# Fitting a minibinder to a lipoyl domain

One lysine sets this site apart: the residue that carries the lipoyl cofactor. It belongs to our target, the lipoyl-binding domain of the dihydrolipoyllysine-residue acetyltransferase component of bovine pyruvate dehydrogenase complex.

Target sequence: HMQVLLPALSPTMTMGTVQRWEKKVGEKLNEGDLLAEIETDKATIGFEVQEEGYLAKILIPEGTRDVPLGTPLCIIV

Starting 83-residue helical minibinder: SLAEARFRAYAEYNAEVFRRHIKIAKTADNEALDERQAKGRALLAQFRADAKEHEMEKFVGEIEDLFAEFEREVAKRRKELPQ

Modelled complex:
């Protein structure tokens, strides 16, 4: 399995808010699919699936504010 | 500097996004290629604007090179698809 970490989605970002998950636990993930909407200091950005697999667990529930860069967001198998 | 380190992380994320665009283009149909081209152009434009705003234009060349590679992959893929 693999953890998906919150990356630097904007040039000045130090943390983000997970506004919405676009996938549900158990769902197939294809590269490029929209995984979550992340609010940054500049904009809300659609965070895409980086590696295919299945969404095994959401670690940071939607609505969670001030999530630091590098925080594991979910687990993919 | 801290500002440069932050911008480098952002640049590295964008580089990975464009590498994924290149990978997706290899097996995309025409509609998916159109969508990826539009997104790629918007991402490049945003990256250029951010680099200018933060005086980090030195990172732009690598991103532009990846976008050019993506465009070449799109052109190659379209030749493989029905007209």
């Amino acid at each position: 399995h693999m953890q998906v970490l919150l990356p630097a989605l904007s040039p000045t970002m130090t943390m983000g808010t997970v506004q919405r998950w676009e996938k549900k636990v158990g769902e197939k993930l294809n590269e490029g699919d929209l995984l979550a909407e992340i609010e940054t200091d500049k904009a809300t950005i659609g965070f895409e699936v980086q590696e295919e697999g299945y969404l095994a667990k959401i670690l940071i529930p939607e609505g969670t504010r001030d999530v630091p860069l590098g925080t594991p967001l979910c687990i993919i198998v | 500097s801290l500002a440069e380190a932050r911008f480098r992380a952002y640049a590295e994320y964008n580089a990975e996004v464009f590498r994924r665009h290149i990978k997706i283009a290899k097996t995309a149909d025409n509609e998916a290629l159109d969508e990826r081209q539009a997104k790629g152009r918007a991402l490049l434009a945003q990256f250029r604007a951010d680099a200018k705003e933060h005086e980090m234009e030195k990172f732009v060349g690598e991103i532009e090179d990846l976008f050019a590679e993506f465009e070449r992959e799109v052109a190659k893929r379209r030749k493989e698809l029905p007209q």

Every structure and outcome here is computed, with predicted interfaces standing in for laboratory measurements. Each candidate makes substitutions in the template, the best binder so far, and is compared with it.

## The acidic patch at Glu31 and Glu48

Problem: Binder His21, on helix 1, has no steady target contact. What does H21Y do?

Solution: Computed binding goes down, so the template stays. Tyr21 packs against target Glu48 and hydrogen-bonds to it, but binder Arg36 loses its salt bridge to that glutamate, possibly a poor trade.

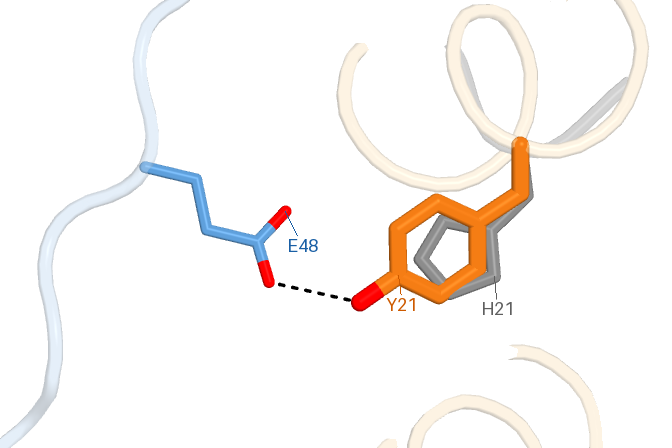
H21Y beside target Glu48, with the old side chain gray, the new one orange and the target blue. The close-ups each come from a single predicted structure, whose polar contacts are dashed; some don't hold up in repeat predictions, and the text doesn't count them.

Problem: Binder Arg20 rests against target Glu31 and Gln50, Arg36 hydrogen-bonds to the target's Gly32 backbone, and both form salt bridges with Glu48. How does R20M+R36Y fare?

Solution: Predicted binding is greatly reduced, and no reliable pose emerges. Removing both positive charges beside an acidic patch may be responsible.

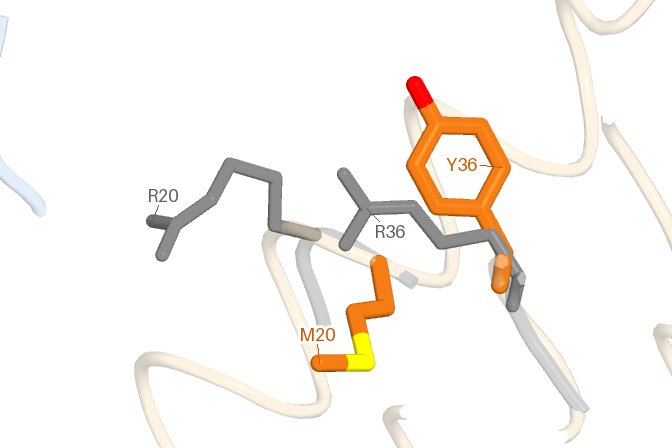
R20M+R36Y, with the old binder laid onto the new pose.

Problem: Binder Arg6 grazes target Pro11 and Thr14, while Arg20 pairs with Glu48. What follows from R6H+R20K?

Solution: The modelled interaction gets much weaker. His6 hydrogen-bonds to the backbone of target Pro11 and Met13, and Lys20 pairs with Glu31 instead of Glu48. Leaving Glu48 may outweigh the gains, though neither substitution is isolated.

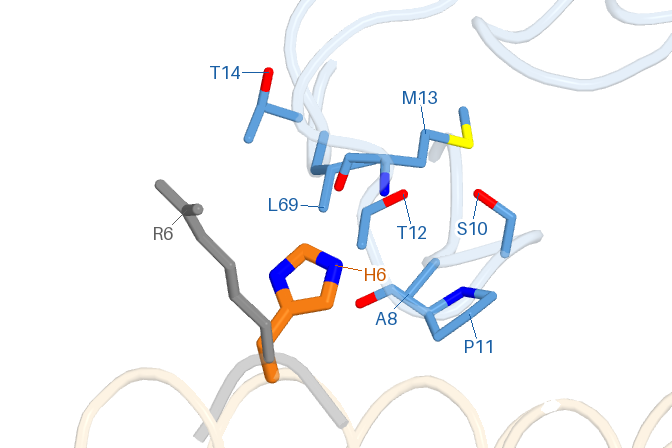
R6H beside target Pro11, Thr12, Met13 and Thr14.

Problem: Binder Arg36 engages target Gly32 and Glu48, whereas Lys52, Lys58 and Ala68 lack steady contacts. What about R36Y+K52E+K58E+A68E?

Solution: This candidate is expected to reduce affinity slightly. Tyr36 only brushes the arginine's partners, and the new glutamates make no lasting contact. Target Glu48 also loses its bridge to binder Lys39, but a new hydrogen bond from His21 may soften the loss.

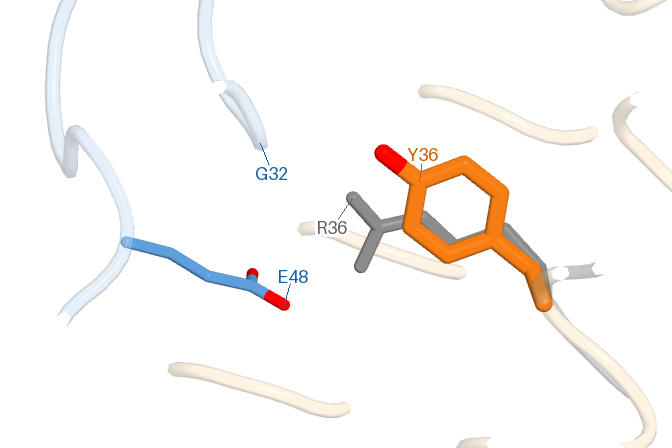
R36Y near target Gly32 and Glu48.

Problem: Binder Arg20, Arg36 and Lys39 all pair with target Glu48, and Ile24 skims Glu31 and Gly32. Where does R20L+I24K+R36L+K39N lead?

Solution: Computed binding drops sharply. Leu20 still lies against target Glu31 and Gln50, and Lys24 hydrogen-bonds to the Glu31 backbone, but Leu36 and Asn39 disengage. Stripping Glu48 of its salt bridges is a likely cause.

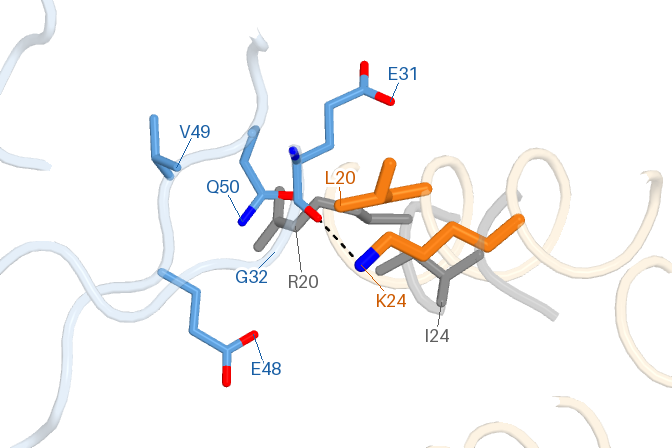
R20L+I24K around target Glu31, Gly32, Glu48 and Gln50.

Problem: Binder Arg20 touches target Glu31, Glu48 and Gln50, Ile24 hardly reaches Glu31 and Gly32, and His21 and Glu55 have no steady partners. What does R20M+H21Y+I24L+E55G do?

Solution: Predicted binding is improved, and this becomes the template. Met20 covers target Glu31, Gly32 and Gln50, Leu24 meets Glu31, and Tyr21 hydrogen-bonds to Glu48, which loses its bridges to Arg20 and Arg36. Gly55 makes no steady contact. Since H21Y alone is unfavorable, the substitutions probably cooperate, with tyrosine supplying a polar partner for Glu48 while its neighbors add packing.

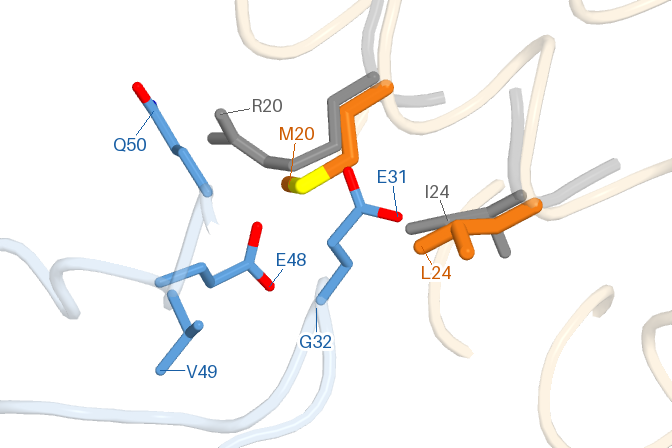
R20M+I24L around target Glu31, Gly32, Glu48 and Gln50.

## Along helix 1, from the proline loop to Gln50

Problem: Binder Glu16 has no consistent partner on the target. Does E16V matter?

Solution: Predicted binding is essentially unchanged, and the template stays. Val16 settles against target Gln50 and binder Lys23 regains packing with Glu31, perhaps offset by a lost bridge between binder Glu53 and target Lys42.

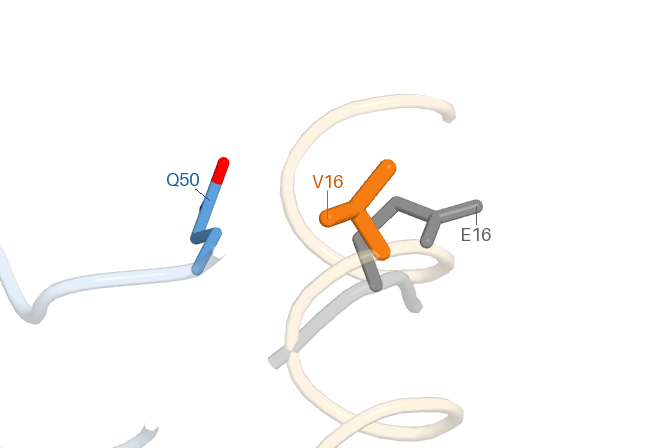
E16V beside target Gln50.

Problem: Binder Tyr10 lies along the target loop from Ala8 to Pro11, and Tyr13 touches target Pro7, Leu9 and Phe47. How does Y10I+Y13H fare?

Solution: The modelled interaction becomes far weaker. Ile10 misses target Leu9, His13 misses Pro7, and the bridges to Lys42 disappear. The smaller side chains probably cover this largely nonpolar surface less well, although their separate effects are unknown.

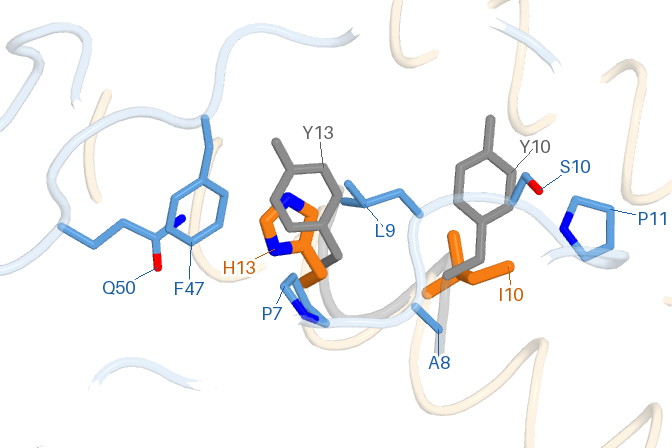
Y10I+Y13H against target Pro7 through Pro11 and Phe47.

Problem: Binder Met20 spans target Glu31, Gly32 and Gln50, with Leu24 also against Glu31. What comes of M20D+L24H?

Solution: A large reduction in affinity is expected. Asp20 hydrogen-bonds to the target's Gly32 backbone but brings negative charge close to Glu31, which His24 scarcely reaches. Repulsion and lost packing could both contribute.

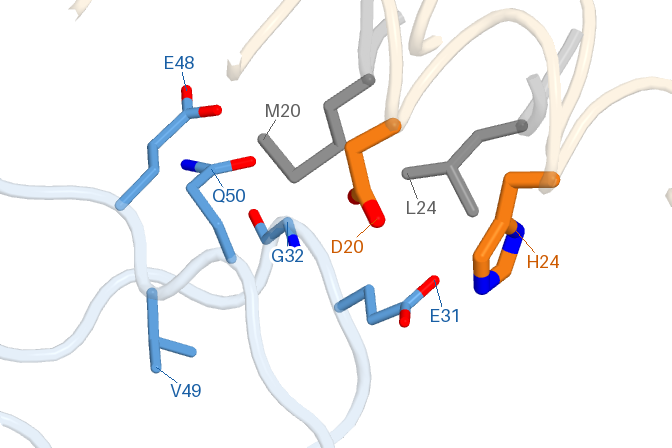
M20D+L24H near target Glu31, Gly32, Glu48 and Gln50.

Problem: Neither Glu16 nor Gly40 of the binder steadily touches the target. What does E16V+G40R do?

Solution: Computed binding goes up slightly, and both substitutions enter the template. Val16 just brushes target Gln50, and Arg40 finds no steady partner. Binder Arg6 gains packing with target Thr14, while the bridges from binder Lys39 and Asp50 vanish. These contacts do not explain the gain, though added positive charge may suit the acidic target.

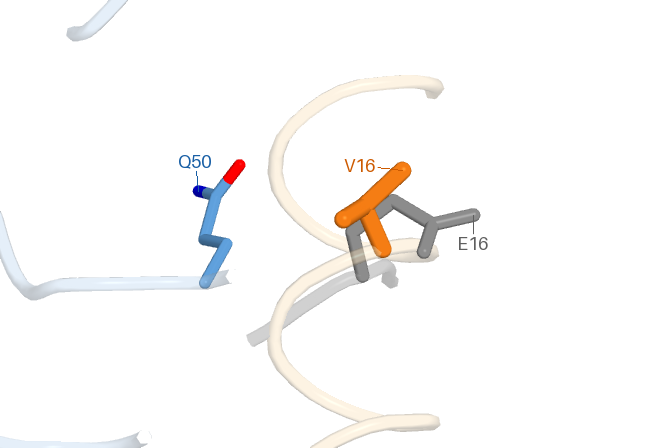
E16V near target Gln50.

Problem: Binder Arg6 meets target Thr14, Phe7 meets Pro11, Val16 grazes Gln50, and Met20 covers Glu31, Gly32 and Gln50. What about R6Q+F7L+V16N+M20F?

Solution: Predicted binding falls steeply, and the binder cannot be placed with confidence. A rigid ring may fit poorly where flexible methionine sits, but any of these substitutions could contribute.

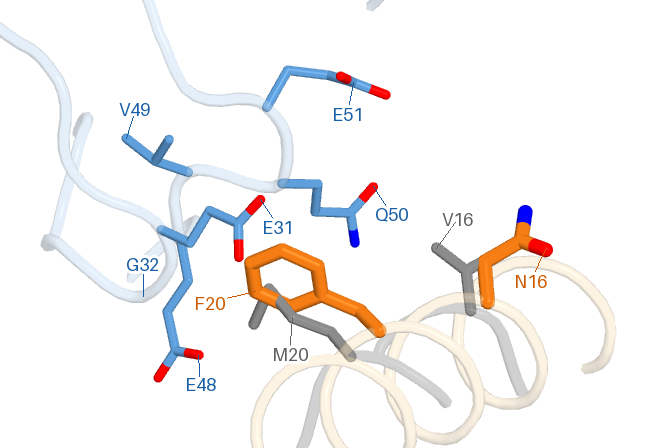
V16N+M20F near target Glu31, Gly32 and Glu48 through Glu51.

## The ends of the interface: Pro11 and Glu31

Problem: Binder Val17 lightly touches target Glu48 and Gln50, and Asp50 rests on Pro11. How does V17S+D50M compare?

Solution: Computed binding holds about level, so neither is kept. Ser17 remains peripheral, while Met50 lies against target Pro11 and Lys42. Both binder positions appear to tolerate some change in chemistry.

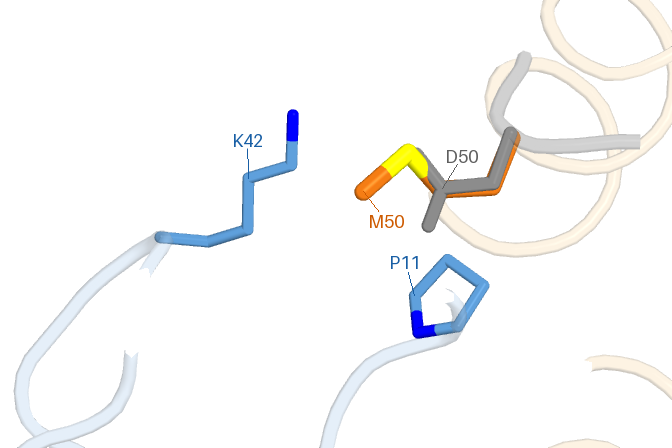
D50M beside target Pro11 and Lys42.

Problem: Binder Leu24 leans on target Glu31. What does L24H do alone?

Solution: The modelled interaction weakens greatly. His24 still touches target Glu31, but binder Met20 no longer does. The polar ring may disturb its neighbor's packing, which suggests that Asp20 need not be the only liability in M20D+L24H.

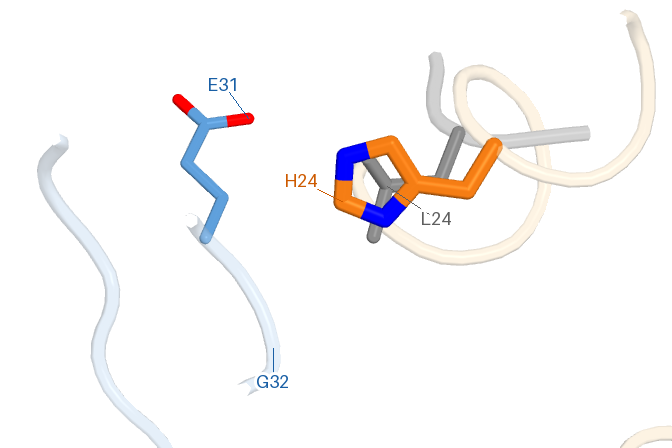
L24H beside target Glu31 and Gly32.

Problem: Binder Arg6 lies against target Thr14. What follows from R6I?

Solution: It is expected to enhance affinity slightly and joins the template. Ile6 nestles against target Pro11, Thr12 and Met13, where a compact hydrophobic side chain plausibly fits better. Elsewhere, binder Arg36 re-engages target Gly32 and Glu48 while some packing is lost, including binder Leu24 against Glu31, so the effect may not be purely local.

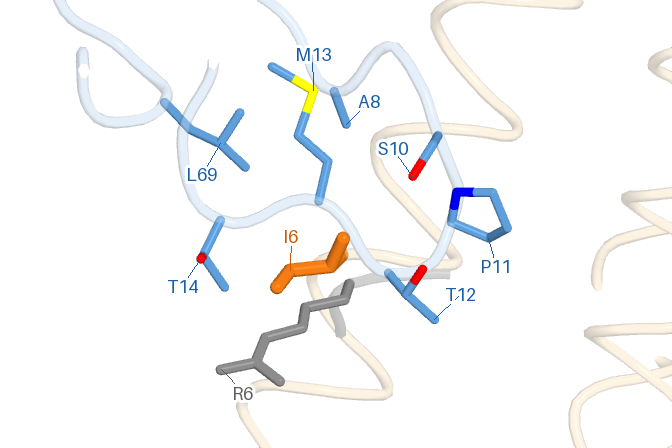
R6I beside target Pro11, Thr12, Met13 and Thr14.

## The whole interface

The best design carries R6I+E16V+R20M+H21Y+I24L+G40R+E55G. Its modelled interface is confident, and its predicted binding is greatly improved over the start.

Final sequence: SLAEAIFRAYAEYNAVVFRMYIKLAKTADNEALDERQAKRRALLAQFRADAKEHGMEKFVGEIEDLFAEFEREVAKRRKELPQ

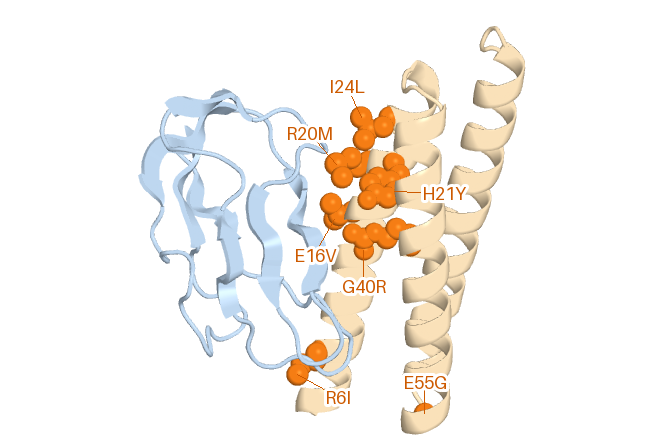
The final complex, with the target pale blue, the binder pale orange and side chains that differ from the start as orange spheres.

Around the target's Pro11 loop, the predictions favor broad nonpolar coverage: tyrosines at binder positions 10 and 13 and isoleucine at 6. Binder Phe7, Phe47 and Asp50 also surround Pro11, with Asp50 bridging to target Lys42, while binder Leu43 covers target Ile45.

At the acidic patch, they favor packing combined with polar partners. Flexible Met20 and aliphatic Leu24 work alongside Tyr21 on the binder, with Tyr21 and Arg36 engaging target Glu48 and Lys23 pairing with Glu31.

They disfavor histidine at binder position 24, shrinking Tyr10 and Tyr13 together, removing all of target Glu48's partners, and probably negative charge beside Glu31. New hydrogen bonds alone do not guarantee better predicted binding, so weigh each against the contacts it displaces.